# Minibinder design review: molybdopterin synthase sulfur carrier subunit

The target was the molybdopterin synthase sulfur carrier subunit from Chloroflexota.

Target sequence: MKQVTILFFATLRDMTGERRIMKMIPDDMLIAGLKDVLIEEFPRLKDIINSVIVSMNHEFAFNDAPIPSDAEIALFPPVSGG

Starting binder sequence: SRALRRAISKKKLRKMIKLAEKGKVEEVKKAILEQQKELYKEGFPSKEVDKVVKNEMTELKSLKKDKEYYLEYLNYMVQ

All structures and binding effects described here were predicted by computation, and none was measured.

## 1. N55K/E72Y

The first candidate, N55K/E72Y, was predicted to be strongly deleterious. In the parent sequence, Asn55 of helix 3 lay against target Ile53 and Phe60, while Glu72 of helix 4 touched target Phe9 and formed a salt bridge with target Arg13. The candidate could not be placed reliably on the target. Burying a positive charge or losing the salt bridge could each have been responsible.

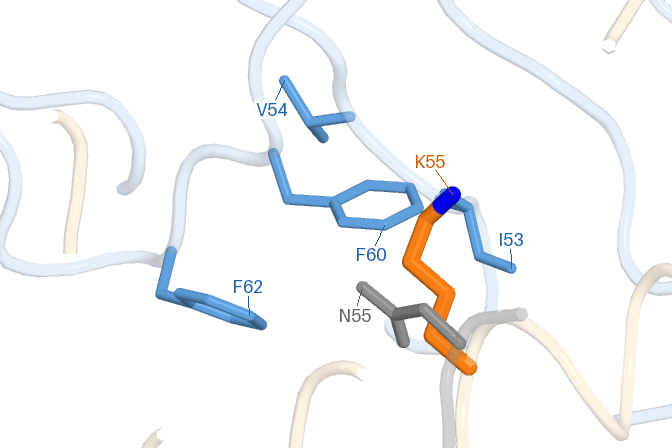
N55K, overlaid on the parent's pose, with the old side chain in gray, the new one in orange and target Ile53, Val54, Phe60 and Phe62 in blue. Only one of the repeated predictions is pictured each time, with dashes for its possible hydrogen bonds; the description keeps to bonds found in a majority of the models.

## 2. K65D

K65D, in helix 3, was computed to be neutral. Lys65 had only grazed target Val79 and Ser80, and aspartate made no lasting contact. The position was probably too peripheral for a charge reversal to matter.

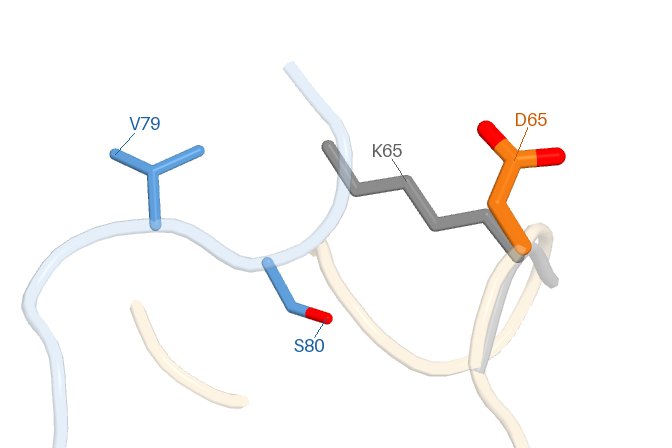
K65D with target Val79 and Ser80.

## 3. V52I/E59S

By the score, the helix 3 pair V52I/E59S was inferior to the parent sequence. Isoleucine kept valine's contacts with target Phe60 and Phe62, but the short serine scarcely reached target Ile53, where binder Glu59 had rested. Binder Thr58 traded target Ile53 for Pro78, and binder Tyr69 gained a hydrogen bond to the target's Pro77 backbone. Poorer coverage of Ile53 was a plausible cause, although neither mutation was tested alone.

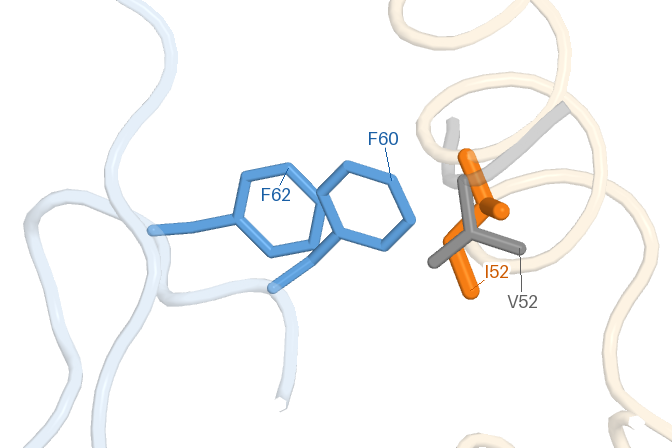
V52I with target Phe60 and Phe62.

## 4. E56N

E56N was predicted to destabilize the complex. Both side chains at this helix 3 position met target Phe60, so the contacts did not explain the result. Glutamate's greater length or helix propensity may have mattered.

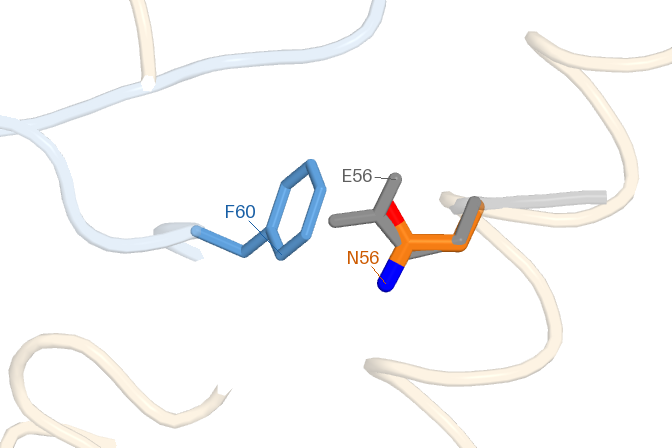
E56N with target Phe60.

## 5. S62T

The model rated S62T about as likely to bind as the parent sequence. Ser62, in helix 3, had no persistent partner on the target, whereas threonine, larger by a methyl group, reached target Val79. That small nonpolar contact apparently added little, and serine was kept.

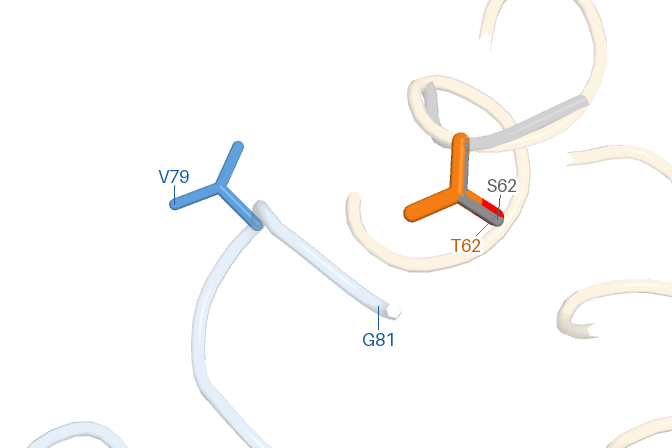
S62T with target Val79 and Gly81.

## 6. R6K

For R6K, in helix 1, the prediction was neutral. Arginine had donated a hydrogen bond to the backbone of target His58, while lysine only brushed target Glu59. The bond therefore seemed dispensable.

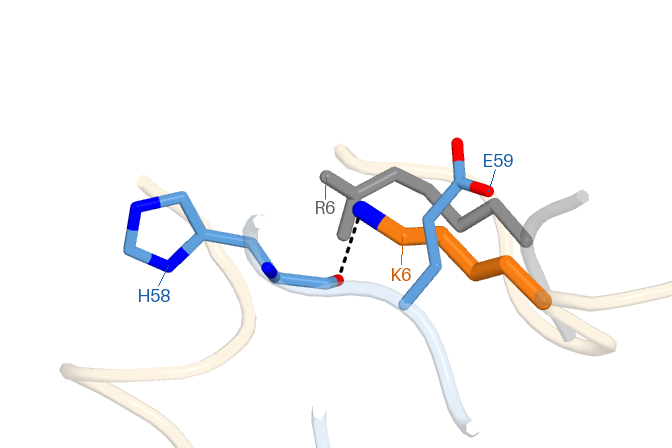
R6K with target His58 and Glu59.

## 7. E72L

E72L was computed to be highly unfavorable. Leucine might have suited target Phe9, but it could not replace the salt bridge to target Arg13, and the model found no dependable binding arrangement. Candidate 1 had also lost this glutamate and fared similarly, which suggested that the charge pair helped anchor helix 4.

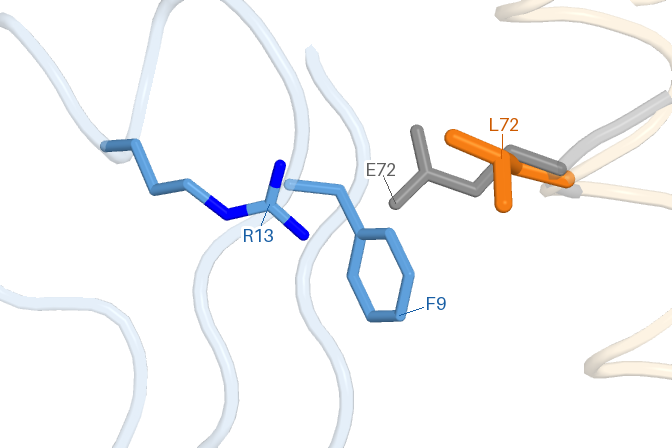
E72L, overlaid on the parent's pose, with target Phe9 and Arg13.

## 8. N55V/E59Y

The N55V/E59Y candidate was much less likely to bind, by the model. Val55 retained asparagine's contacts with target Ile53 and Phe60. Tyr59 extended beyond target Ile53 to Phe76 and Val79 and hydrogen-bonded to the Pro77 backbone. However, binder Thr58 left target Ile53, and binder Tyr69 left target Phe76. The new ring may have crowded out its neighbors, or the β-branched valine may have fitted helix 3 poorly.

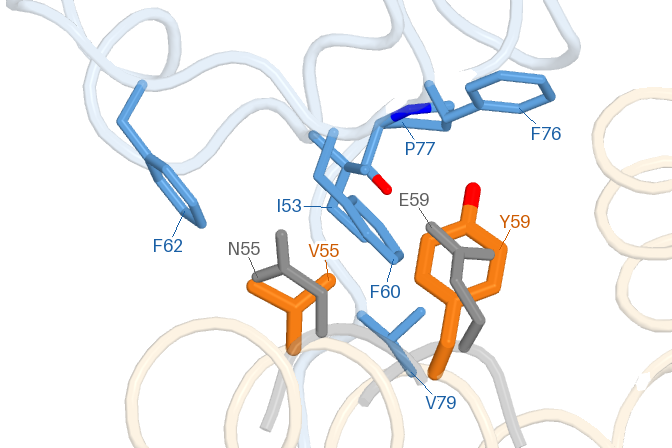
N55V/E59Y with target Ile53, Phe60, Phe62, Phe76, Pro77 and Val79.

## 9. N55M

N55M was predicted to destabilize the complex severely. Methionine kept target Ile53 and Phe60 and added Phe62, while binder Thr58 shifted from target Ile53 to Val79. Although a nonpolar chain looked suited to this surface, it appeared to disturb how helix 3 sat there.

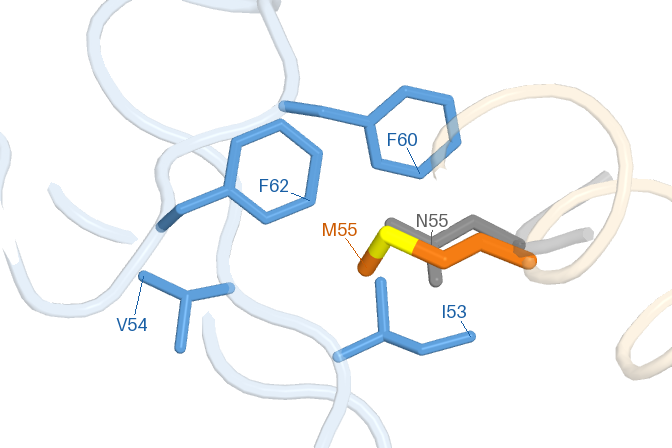
N55M with target Ile53, Val54, Phe60 and Phe62.

## 10. Y73L

Y73L, in helix 4, was far inferior by the score. Tyrosine had spanned target Phe60 and Phe76, but leucine reached only Phe76. Binder Asn55 and Thr58 both lost target Ile53, though binder Tyr69 gained a hydrogen bond to the target's Pro77 backbone. A ring was probably needed to fill the space between the phenylalanines and support the neighboring helix.

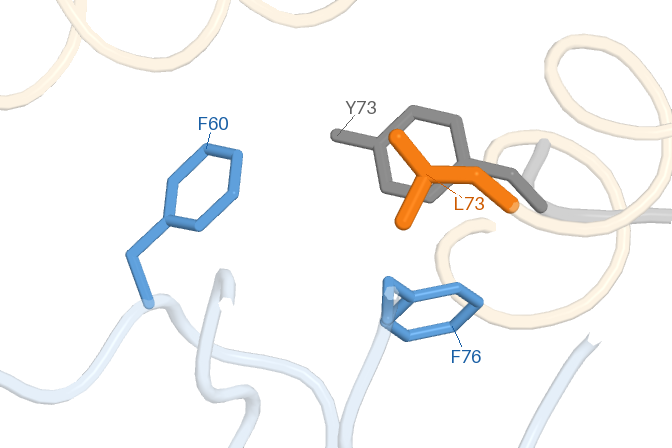
Y73L with target Phe60 and Phe76.

## 11. N55W

N55W was computed to be unfavorable. Tryptophan added target Phe62 to the existing Ile53 and Phe60 contacts. Binder Leu4 and Glu48 also gained target Phe62, and binder Ile8 gained target Phe60, which may explain why the penalty was smaller than with methionine. Yet binder Thr58 again lost target Ile53, suggesting that the fit of helix 3 mattered more than added contact.

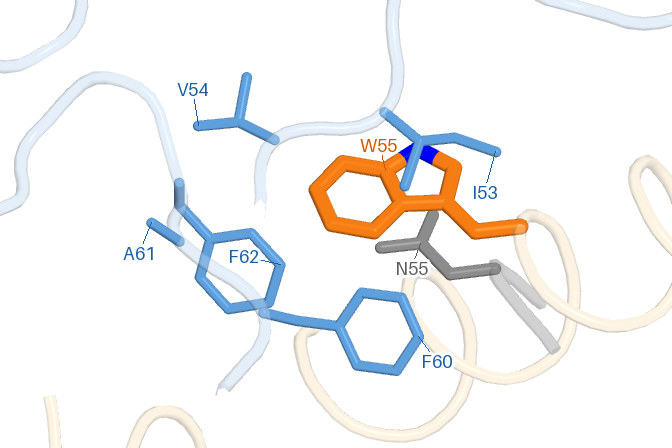
N55W with target Ile53, Val54, Phe60, Ala61 and Phe62.

## 12. Y73F

Y73F was predicted to be beneficial and became the parent sequence. Like tyrosine, phenylalanine touched both target Phe60 and Phe76, so the contacts alone did not account for the gain. It likely preserved the ring that leucine had lacked while removing a hydroxyl that was costly to bury among nonpolar groups.

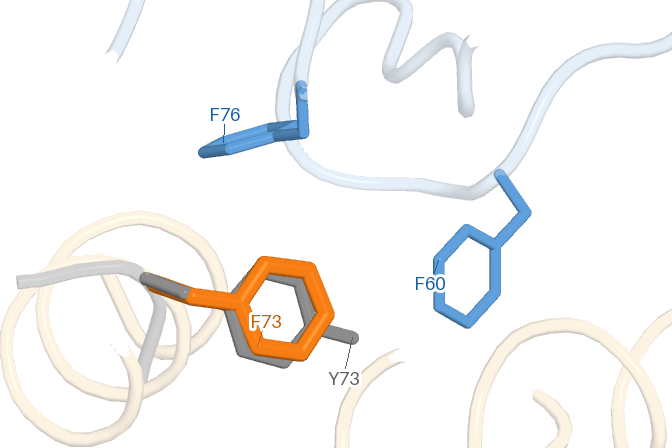
Y73F with target Phe60 and Phe76.

## 13. K51R

K51R left the predicted stability of the complex essentially unchanged and was not adopted. Arginine at this helix 3 position kept lysine's contact with target Phe62 and added a salt bridge to target Asp64. Competition from water may have limited the value of that pair.

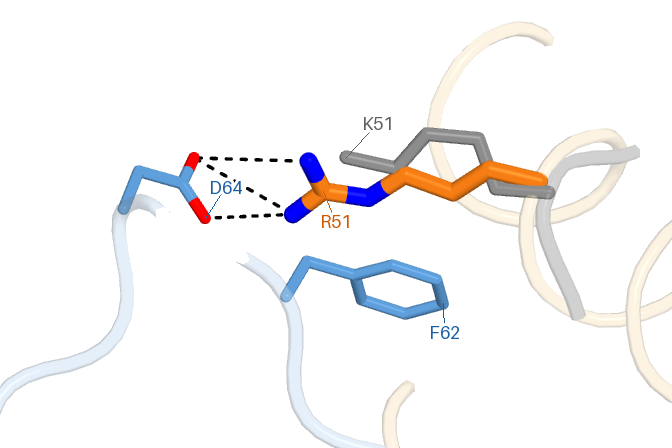
K51R with target Phe62 and Asp64.

## 14. S9T/K12Y

By the model, S9T/K12Y was more likely to bind, and both mutations joined Y73F in the parent sequence. Neither helix 1 position made lasting contact with the target, before or after. Nearby, binder Arg5 gained a salt bridge to target Glu59. Binder Arg6 also settled against that glutamate and regained the hydrogen bond to the target's His58 backbone seen in the starting design. The benefit was presumably indirect, perhaps through the positioning of helix 1, and could not be assigned to either mutation.

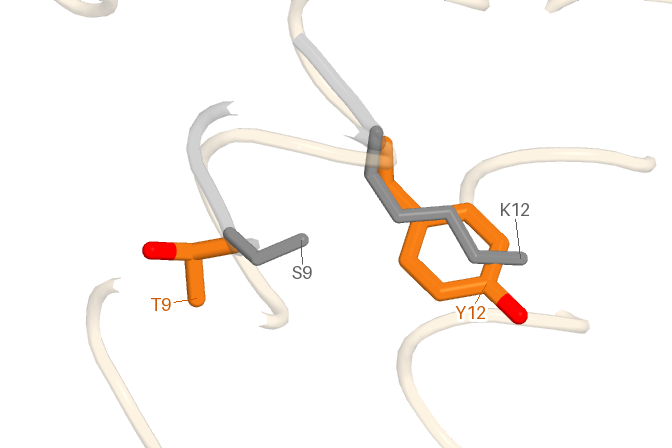
S9T/K12Y, with no target residue near enough to be shown.

## 15. Y76G

Y76G was predicted to be severely deleterious. In helix 4, Tyr76 had nestled among target Leu7, Phe9, His58, Glu72, Ala74 and Phe76, with a hydrogen bond to target Glu72. Glycine retained only the hydrogen bond from the binder's backbone to target His58, and binder Arg6 lost its packing against target Glu59. The mutation probably emptied a central pocket, and glycine may also have weakened the helix.

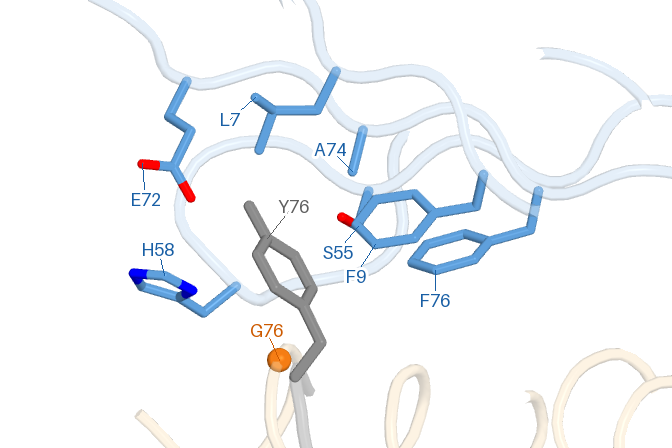
Y76G with target Leu7, Phe9, Ser55, His58, Glu72, Ala74 and Phe76.

## 16. K51V/Y69I

The score placed K51V/Y69I as inferior to the parent sequence. Val51 still met target Phe62. In helix 4, however, Tyr69 had covered target Ala10, Phe76 and Pro77, whereas isoleucine only skimmed Ala10. Binder Arg6 and Glu56 also lost their packing with target Glu59 and Phe60, respectively. Removal of the ring seemed the likelier cause, but the mutations were not separated.

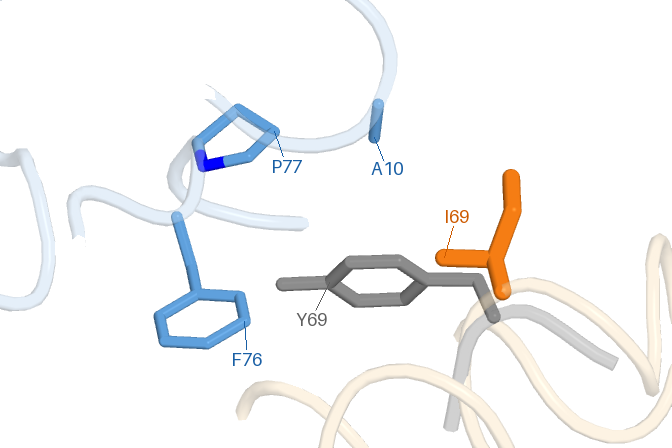
Y69I with target Ala10, Phe76 and Pro77.

## 17. Y69F

Y69F was computed to be neutral, and tyrosine stayed. Phenylalanine kept target Ala10, Phe76 and Pro77 and added Ser80. Binder Glu59 reached target Pro78, while binder Ser62 and Asp66 formed hydrogen bonds with target Ser80, the former through the target's backbone. These additions brought no net predicted gain. The ring seemed to be the useful part of residue 69, with the hydroxyl optional.

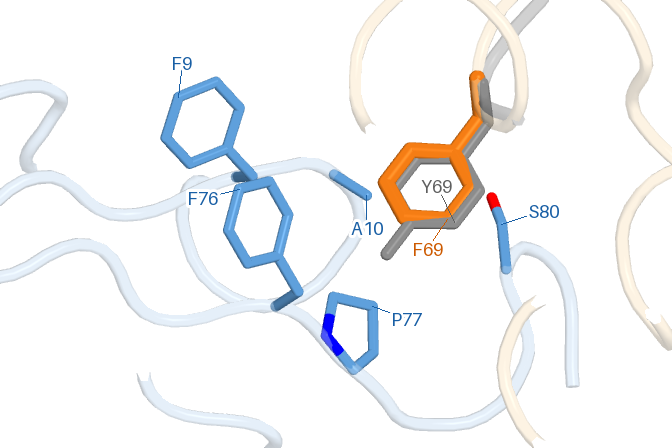
Y69F with target Phe9, Ala10, Phe76, Pro77 and Ser80.

## 18. R6N/V52D

R6N/V52D was predicted to be neutral and was not carried forward. Asn6 lost the hydrogen bond to the target's His58 backbone and only lightly touched target Glu59. Binder Arg5 lost its salt bridge, and binder Met77 lost target His58. Asp52 met target Phe60 as valine had. Unless the two effects canceled, both positions were tolerant, and the helix 1 polar contacts were unlikely to explain candidate 14 by themselves.

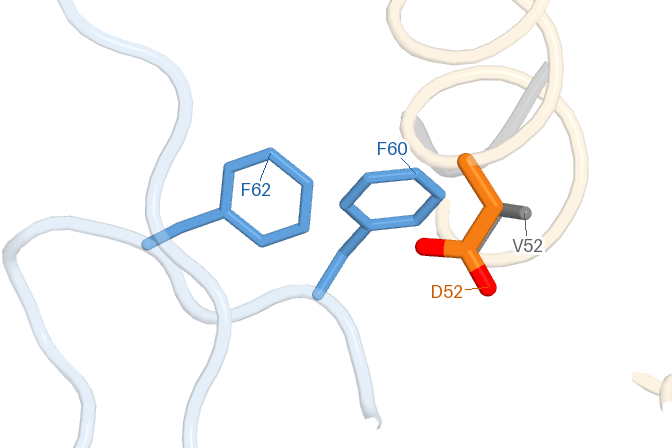
V52D with target Phe60 and Phe62.

## The resulting design

The best design was candidate 14, carrying S9T/K12Y/Y73F. It was far superior to the starting design by the score, and its interface was predicted with confidence.

Final binder sequence: SRALRRAITKKYLRKMIKLAEKGKVEEVKKAILEQQKELYKEGFPSKEVDKVVKNEMTELKSLKKDKEYYLEFLNYMVQ

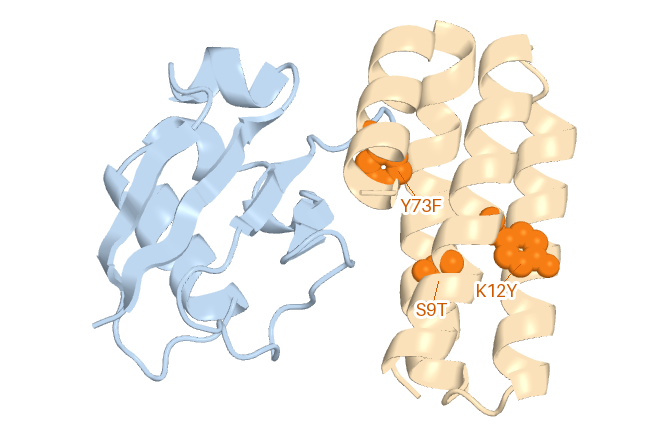
The final complex, with the target in pale blue, the binder in pale orange and the side chains changed from the start as orange spheres.

## What the predictions favored

The predictions favored an aromatic face on binder helix 4, supported by a charge pair. Tyr76 filled the site around target Leu7, Phe9 and Ala74 and bonded to target Glu72. Position 73 did best with phenylalanine between target Phe60 and Phe76, while position 69 accepted tyrosine or phenylalanine against target Ala10 and Pro77. Binder Glu72 supplied the partner for target Arg13. Binder Met77 contacted target Ser55, His58, Glu59 and Phe60, but was never varied.

On binder helix 3, the model preferred the compact, polar Asn55 and the longer Glu56 beside target Phe60. Binder Thr58 and Glu59 also seemed worth keeping against target Ile53, although the evidence was indirect or came from paired mutations. Binder positions 6, 62 and 65 tolerated the changes tried, and position 51 accepted either lysine or arginine. Thr9 and Tyr12 were favored together, despite lying outside the interface.

The changes to avoid, by these predictions, were removing a helix 4 ring, making binder residue 72 nonpolar, and putting a bulky hydrophobic residue at position 55. Extra contacts were a poor guide to predicted binding, especially when they came with the loss of existing packing around target Ile53.